Nanobody variants against a choline transporter from Gammaproteobacteria

Target sequence: MVKRFIDEVVSEAMEMVSQELEKQSTPSHIDRSRDDRITFEVDLGDDMNFIYETRLRYYNQPSFALSGMTDEEKDEEHRYYRAEIHLKEGGQDYDIMGWNKEQIIHDILDQYEKHIHFLHLLGKK

Starting nanobody: QVQLVESGGGLVQAGGSLRLSCAASGFSLSLSTVYWYRQAPGKEREWVAAIIVLIDSTEYADSVKGRFTISRDNAKNTVYLQMNSLKPEDTAVYYCYVTHGGGYWGQGTQVTVSA

Predicted starting complex, target first:
């Protein structure tokens, strides 16, 4: 279930952005080699690459924090999963679990534009 | 050089229509989210509509839903705001905004709707 979110929803969002970048002659790559993550990388030369990585991360919760869960959800040992975004320049990791494709595309584009702006401020373009 | 230019504003009677254009040069809108804002005299600037250009995904403020339509023309690197059934309260300077390069505002285009 959580892996399907990564492999289908997040993956498709990354593919759509990658295709548009390719039309503009900007190379990009989606790395699916690890079971616990999917990484979108845009090649901007040298150490300037944009990296948008979605990692599956697992957390335990006390049972009182699980109120409202169905019996099936509780059978997963009072655990929940996050799909956390990790960016090259850092910042707070944040959870995108349950986002739709449009929200994820918007986020990738927003983070990409911030990265480009940051490079411009550093004089790297 | 990066430019964002609005056009298409003017004077129109209530119930009429106008189409605003937001043309970009120096960068591609296809990877941007384009926003329309408006500011009436003495009021704060308010959001009107937005489009995620890559996927043609649109959202509207409640006050304009059903009357305004945002669209794109990627070949012209331009986003449009079709405004129908205009009301006097739509009178404002309309601005397009993109987050490219830390944010660019256009200069604005005046829309005046007479009773």
């Amino acid at each position: 279930m959580v892996k399907r979110f990564i492999d289908e929803v997040v993956s498709e969002a990354m593919e759509m952005v990658s295709q548009e970048l390719e039309k503009q002659s900007t190379p990009s790559h989606i790395d699916r080699s690890r079971d616990d993550r999917i990484t979108f990388e845009v090649d901007l030369g040298d150490d300037m690459n944009f990296i948008y990585e979605t990692r599956l991360r697992y957390y335990n919760q006390p049972s009182f924090a699980l109120s409202g869960m169905t019996d099936e959800e509780k059978d997963e040992e009072h655990r929940y999963y996050r799909a956390e975004i990790h960016l090259k320049e850092g910042g707070q990791d944040y959870d995108i679990m349950g986002w739709n494709k449009e929200q994820i595309i918007h986020d990738i584009l927003d983070q990409y534009e911030k990265h480009i702006h940051f490079l411009h401020l550093l004089g790297k373009k | 050089q990066v430019q964002l230019v609005e056009s298409g504003g003017g004077l129109v009677q209530a119930g009429g229509s106008l189409r605003l254009s937001c043309a970009a040069s120096g960068f591609s809108l296809s990877l941007s989210t384009v926003y329309w804002y408006r500011q009436a005299p003495g009021k704060e600037r308010e959001w009107v509509a937005a489009i995620i250009v890559l996927i043609d995904s649109t959202e509207y403020a409640d006050s304009v839903k059903g009357r305004f339509t945002i669209s794109r023309d990627n070949a012209k690197n331009t986003v449009y705001l079709q405004m129908n059934s205009l009301k006097p309260e739509d009178t404002a300077v309309y601005y397009c905004y993109v987050t490219h390069g830390g944010g660019y505002w256009g200069q604005g285009t005046q829309v005046t709707v007479s009773a």

The site is a helical surface of the transporter that mixes hydrophobic side chains with glutamates and histidines. Residues are numbered sequentially along each chain, not by an antibody scheme. All structures and binding effects described here are inferred by computation, and none has been measured.

In the starting model, CDR1 of the binder hydrogen-bonds to target Gln24 through Ser28, and to target Glu20 and Gln24 through Ser30. Its Leu31 lies against target Glu20, Leu21 and Leu109, and its Thr33 against target His106. In CDR2, Ile52 also meets His106, while Leu54 rests on target Val17, Glu20 and Leu109. Binder Ile55 covers target Met16, Glu102 and Ile105, and binder Ser57 hydrogen-bonds to that same Glu102. In CDR3, His100 hydrogen-bonds to target Glu113, and the backbone of Gly101 to target His117.

Each variant is compared with the reference, meaning the best design so far, which at first is the starting nanobody.

1. Is the S28T variant a gain, a loss or neutral for binding? It is predicted to be neutral. Ser28 in CDR1 hydrogen-bonds to target Gln24, whereas threonine, with its extra methyl group, simply rests against that residue. One contact seems to serve about as well as the other, and the reference keeps serine.

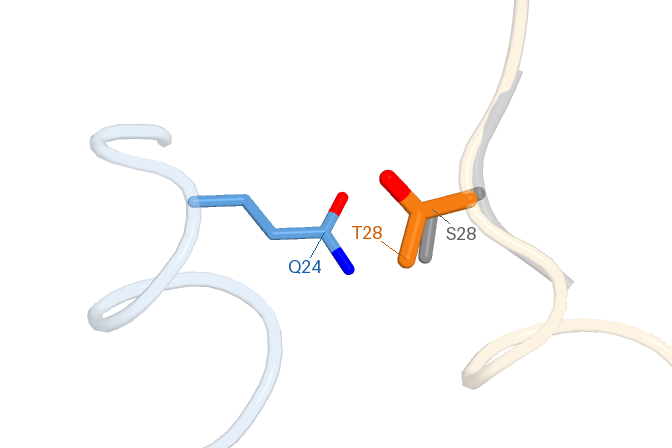
S28T beside target Gln24, with the old side chain in gray, the new one in orange and the target in blue. Dashes in these pictures mark polar contacts in a single prediction; the text counts only contacts that most of the models share.

2. Does G101L reduce the binder's affinity for the target? No, predicted affinity rises greatly. Gly101 in CDR3 offers only a backbone hydrogen bond to target His117. Leucine makes its backbone bond to target Glu113 instead and lays its side chain on target Ile116 and His120. Covering this patch with a nonpolar group probably explains the gain, which comes even though binder Thr33 eases away from target His106. This variant becomes the reference.

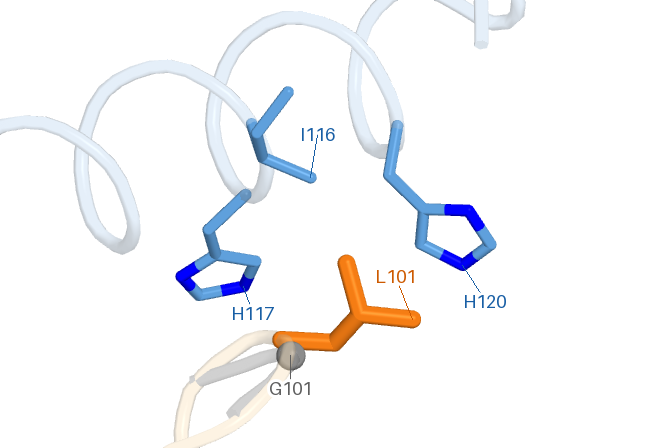
G101L with target Ile116, His117 and His120.

3. Can T99N be regarded as beneficial for engaging the target? Yes, it is computed to be beneficial. Threonine and asparagine at this CDR3 position both only graze target Glu113, so the contacts do not explain the improvement. The change is carried forward, and the reference now holds G101L/T99N.

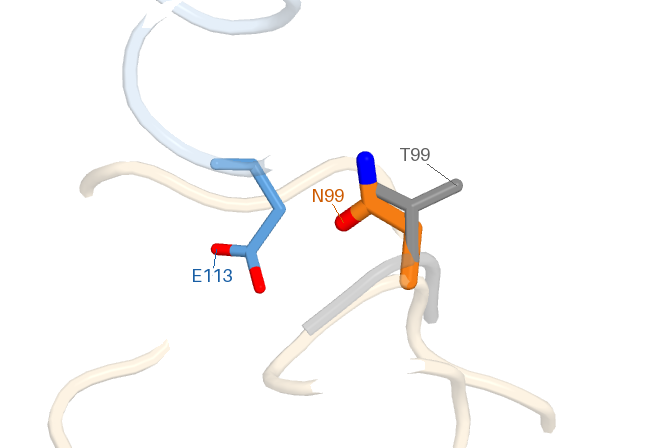
T99N near target Glu113.

4. What is the binding outcome of L101F? Modelled binding is impaired. Phenylalanine keeps leucine's backbone bond to target Glu113 and its contacts with target Ile116 and His120, and it adds both packing and a backbone bond to target His117. Touching more of the target does not guarantee a better fit, and the broad, rigid ring may suit this patch less well than a branched aliphatic group. Leu101 stays.

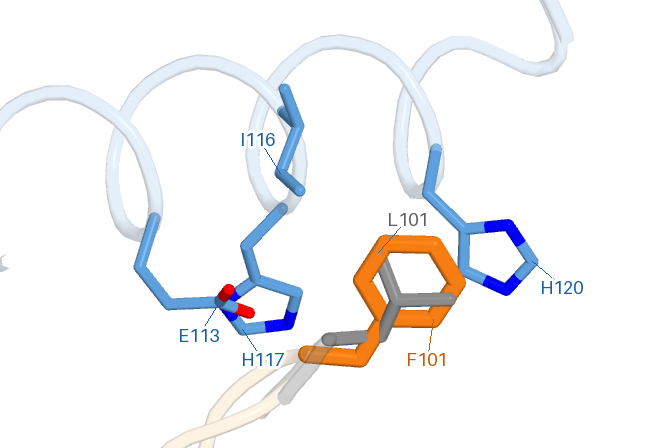
L101F with target Glu113, Ile116, His117 and His120.

5. Should S30T be classed as a gain, a loss or neutral for binding? The prediction is neutral. Threonine preserves the hydroxyl group of this CDR1 serine, along with its hydrogen bonds to target Glu20 and Gln24 and its packing against Glu20. The added methyl group brings no evident advantage, so Ser30 remains.

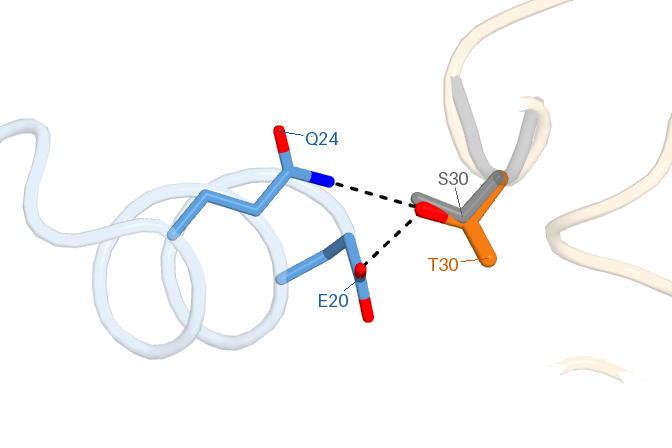
S30T beside target Glu20 and Gln24.

6. Does I55A lower affinity for the target? No, computed affinity seems steady. Ile55 in CDR2 touches target Met16, Glu102 and Ile105, and alanine keeps the latter two. Elsewhere, new packing appears between binder Leu54 and target Ile105, binder Ser57 and target Glu102, and binder His100 and target Glu113. These adjustments may make up for the smaller side chain. The reference retains Ile55.

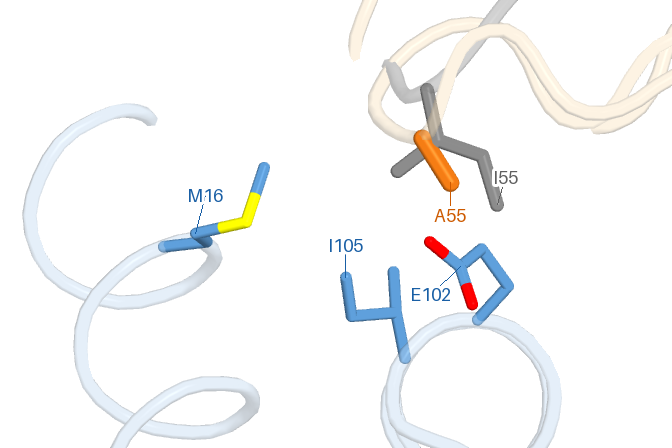
I55A with target Met16, Glu102 and Ile105.

7. Does T33S count as beneficial for engagement of the target? No, it is predicted to be inconsequential. In the reference, Thr33 of CDR1 makes only glancing contact with target His106, and serine does the same. The methyl group that is removed appears to do little at the interface, and the change is not adopted.

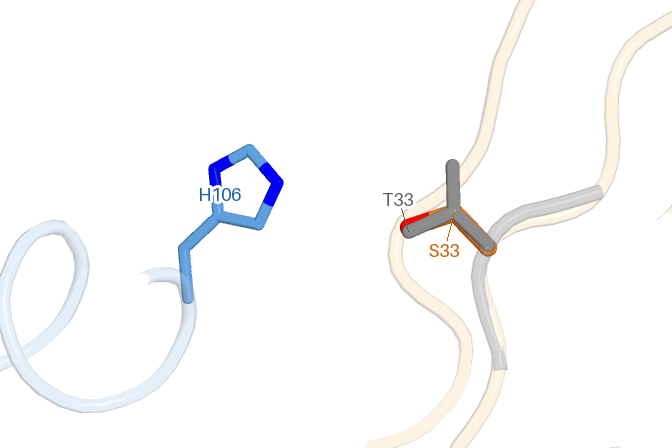
T33S near target His106.

8. How is the binding outcome of L31N best described? Binding is expected to be severely impaired. Leu31 in CDR1 sits against target Glu20, Leu21 and Leu109, but with asparagine the binder cannot be placed reliably on the target. The two side chains are similar in size, which suggests that a polar amide is a poor partner for the target's leucines. Leu31 is kept.

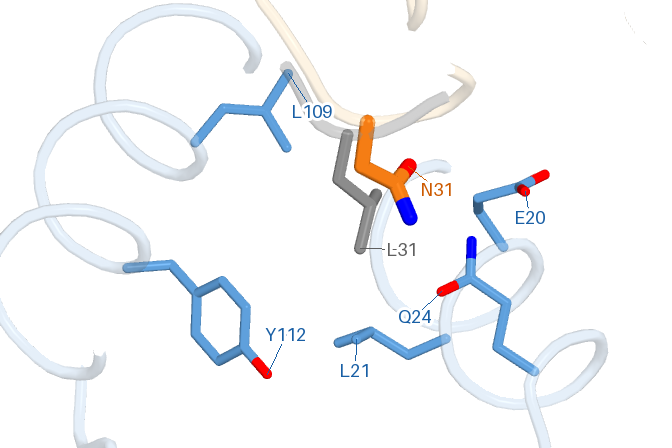
L31N, superimposed on the reference pose, with target Glu20, Leu21, Gln24, Leu109 and Tyr112.

9. Is L101E a binding gain, a loss or neither? It is a large predicted loss. Glutamate keeps the backbone bond to target Glu113 and the contact with target Ile116, but gives up leucine's packing against target His120. A further backbone bond to target His117 and a hydrogen bond from binder Ser57 to target Glu102 do not compensate. The likely cost is a negative charge placed on a nonpolar patch near the acidic Glu113. The reference keeps leucine.

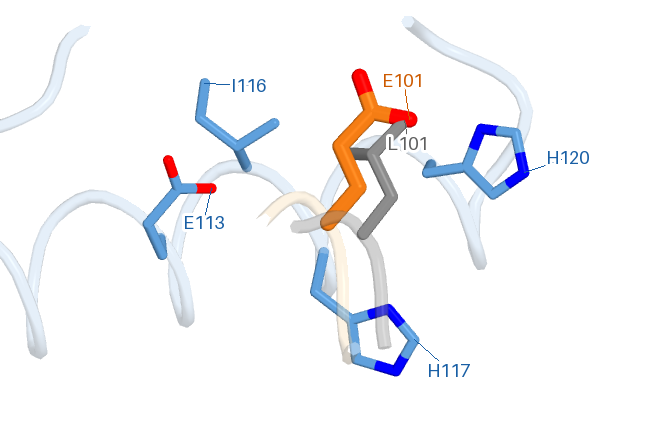
L101E with target Glu113, Ile116, His117 and His120.

10. Does L31Y reduce the binder's affinity? Yes, modelled affinity falls sharply. Leucine's fit against target Glu20, Leu21 and Leu109 gives way to a complex too uncertain for its contacts to be read. Tyrosine has ample nonpolar surface, so its bulk, flat shape or hydroxyl group may be what this spot cannot accommodate. The change is discarded.

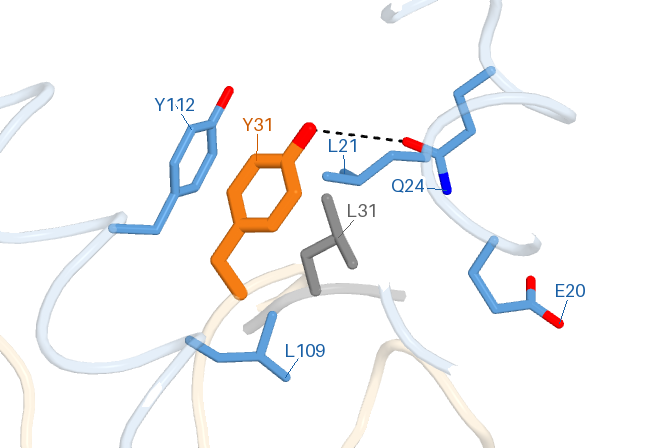
L31Y with target Glu20, Leu21, Gln24, Leu109 and Tyr112.

11. Can S28T be considered beneficial on the G101L/T99N background? No, its computed effect is again negligible. As before, a hydrogen bond to target Gln24 is exchanged for packing against it. The changes in CDR3 do not seem to alter what this CDR1 position accepts, and Ser28 stays.

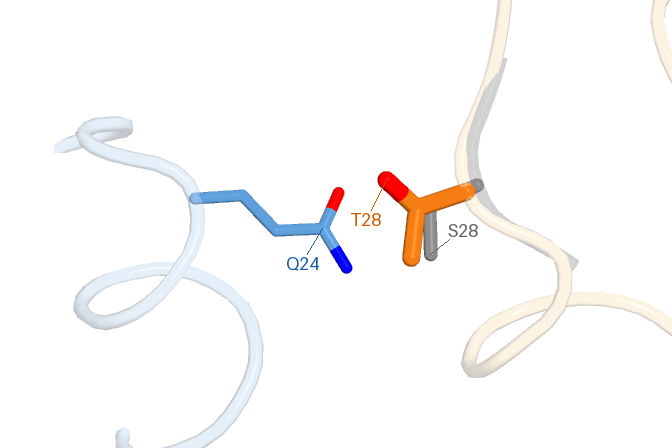
S28T next to target Gln24.

12. What does L31G do to binding? Predicted binding is greatly impaired. Glycine removes the side chain that meets target Glu20, Leu21 and Leu109, and no dependable bound arrangement emerges. It may also make CDR1 more flexible. Taken with asparagine and tyrosine, the result suggests that this position needs both the hydrophobicity and the shape of leucine, which the reference retains.

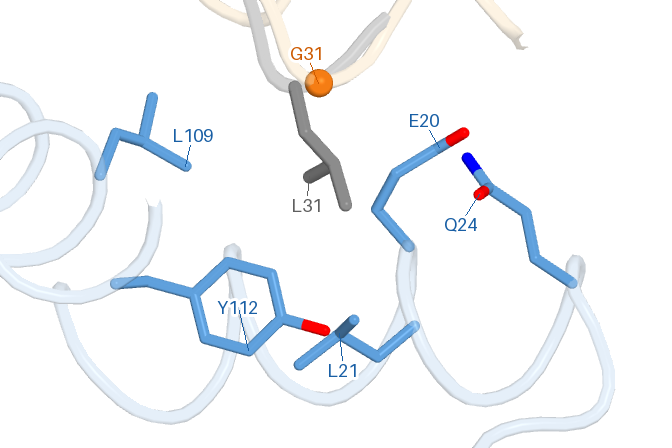
L31G, superimposed on the reference pose, with target Glu20, Leu21, Gln24, Leu109 and Tyr112.

13. Does N99F rate as a gain, a loss or neutral for binding? It is a loss in the prediction. Asn99 hardly reaches target Glu113, whereas phenylalanine lies against both Glu113 and target His117. Meanwhile, binder Leu101 loses its contact with target Ile116. The ring may win its own contacts at the expense of a more useful one nearby, and Asn99 remains.

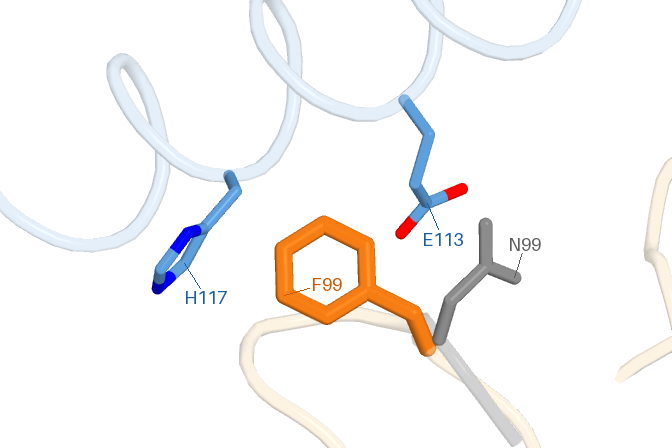
N99F with target Glu113 and His117.

14. Does G102D weaken affinity for the target? No, predicted affinity holds about level. Gly102 in CDR3 only brushes target Glu113 and His117. Aspartate hydrogen-bonds to target His117 and His120 and forms a salt bridge with target Lys124. Such polar contacts must replace good interactions with water, which may be why they yield no net benefit. The reference keeps glycine.

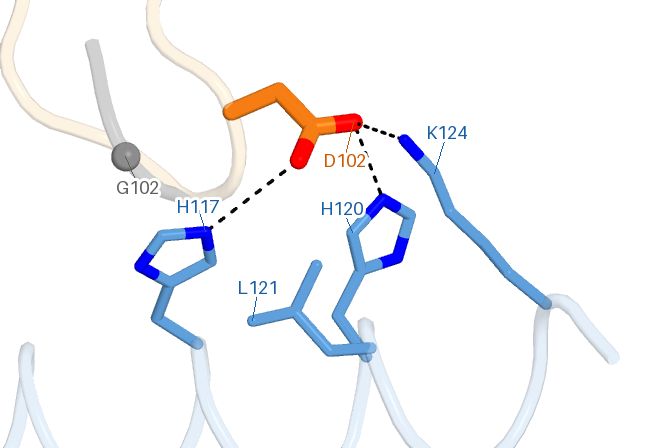
G102D with target His117, His120, Leu121 and Lys124.

15. Can L54R be regarded as helpful for engaging the target? No, it is computed to be highly detrimental. In the reference, Leu54 of CDR2 nestles against target Met16, Val17, Glu20 and Leu109. With arginine, the model finds no trustworthy placement for the binder. Although Glu20 could in principle pair with a positive charge, the surroundings are mostly hydrophobic and probably disfavor a long, charged side chain. Leu54 stays.

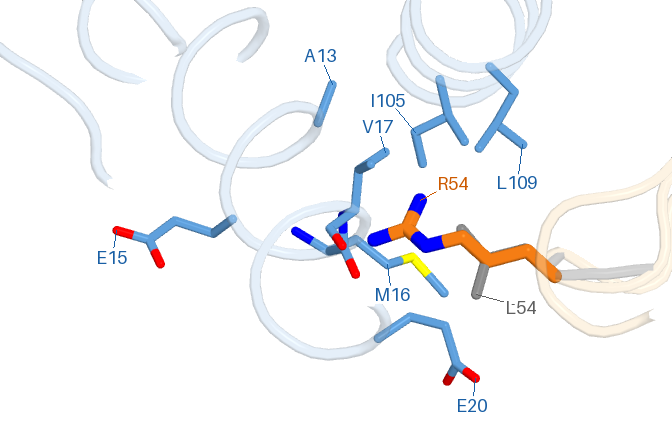
L54R, superimposed on the reference pose, with target residues including Met16, Val17, Glu20, Ile105 and Leu109.

16. How does binding fare with N99R? It is predicted to be impaired. In place of asparagine's faint contact with target Glu113, arginine forms a salt bridge with target Asp110. Binder Ser57 gains a hydrogen bond to target Glu102, while binder Ser28 loses its bond to target Gln24. Since phenylalanine also does worse here, large side chains seem ill suited to position 99 even when they reach the target. Asn99 is retained.

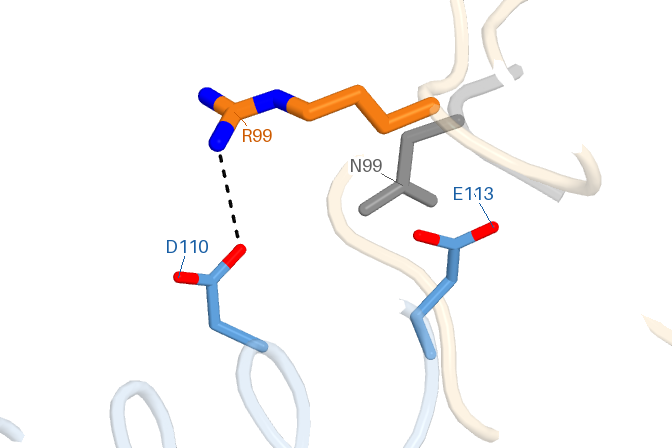
N99R with target Asp110 and Glu113.

17. Is the S28F variant a gain, a loss or neutral with respect to binding? It is modelled as neutral. Phenylalanine leans on target Gln24 where serine makes a hydrogen bond. With threonine giving the same result, this CDR1 position appears tolerant of size and not dependent on that bond. The reference is unchanged.

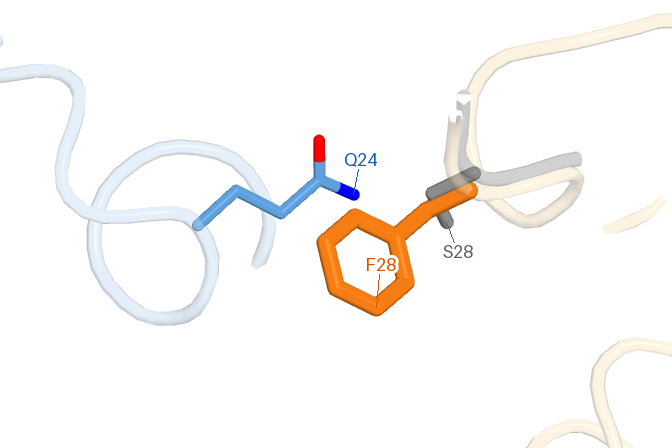
S28F beside target Gln24.

18. Does G102E diminish the binder's affinity? No, affinity is expected to stay much the same. Where glycine scarcely meets target Glu113 and His117, the new glutamate hydrogen-bonds to target His120, and binder Leu101 gains a backbone bond to His117. As with aspartate, the added polar contacts seem only to break even. Gly102 remains in the binder.

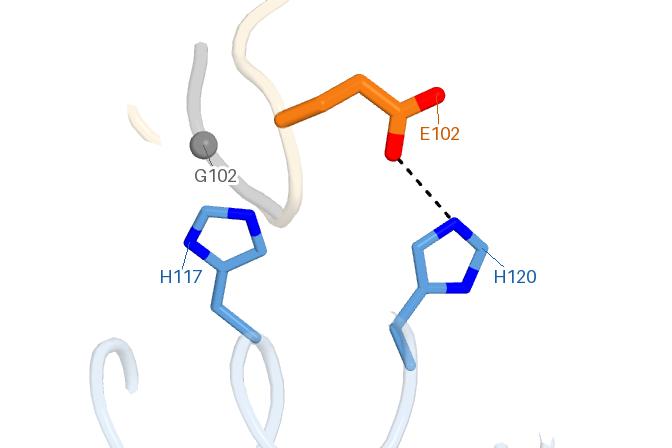
G102E with target His117 and His120.

19. Is G102L beneficial for engagement of the target? No, it is predicted to be detrimental. Leucine replaces glycine's marginal contacts with packing against target His117, His120 and Leu121, and binder Leu101 again gains a backbone bond to His117. These contacts do not account for the decline. Both acidic residues are tolerated here, so the loss of glycine alone is an unlikely cause. The change is not kept.

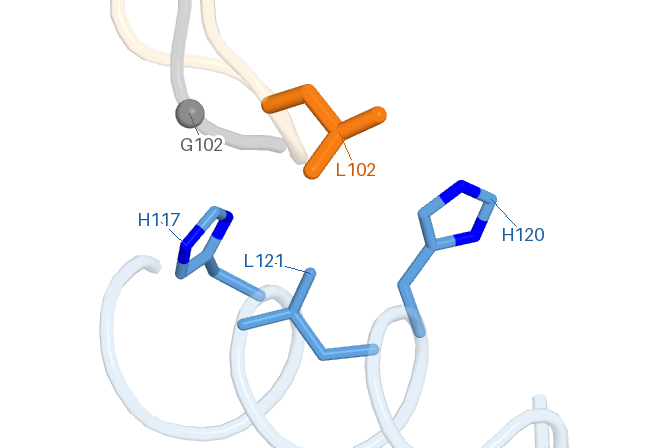
G102L with target His117, His120 and Leu121.

The best design overall is the G101L/T99N variant, which has a confidently modelled interface and is predicted to bind far better than the starting nanobody.

Final sequence: QVQLVESGGGLVQAGGSLRLSCAASGFSLSLSTVYWYRQAPGKEREWVAAIIVLIDSTEYADSVKGRFTISRDNAKNTVYLQMNSLKPEDTAVYYCYVNHLGGYWGQGTQVTVSA

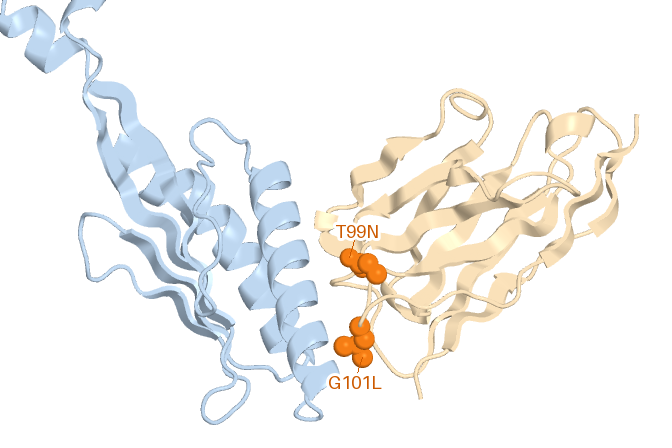
The whole final complex, with the target in pale blue, the binder in pale orange and the side chains changed by G101L/T99N as orange spheres.

For this target, the predictions favor a binder that sets three leucines against the helices. Leu31 in CDR1 meets target Glu20, Leu21 and Leu109. Leu54 in CDR2 meets target Met16, Val17, Glu20 and Leu109, and Leu101 in CDR3 covers target Ile116 and His120. A medium-sized aliphatic side chain appears to suit each spot, although arginine is the only alternative examined at position 54. At binder position 99, asparagine is favored over threonine, phenylalanine and arginine despite making little contact.

Around these residues, the modelled interface uses a small hydroxyl-bearing side chain at binder position 30 to bond with target Glu20 and Gln24. Binder Ile52 touches target His106 and binder His100 bonds to target Glu113, but neither is varied, so their importance is unknown. Binder positions 28, 33 and 55 accept the changes tried with little predicted effect.

The predictions disfavor glycine, asparagine or tyrosine at binder position 31, arginine at 54, and glutamate or, less severely, phenylalanine at 101. They also argue against bulky residues at 99 and leucine at 102. Extra hydrogen bonds and salt bridges are no reliable route to better predicted binding here, and well-fitted nonpolar contact should come first.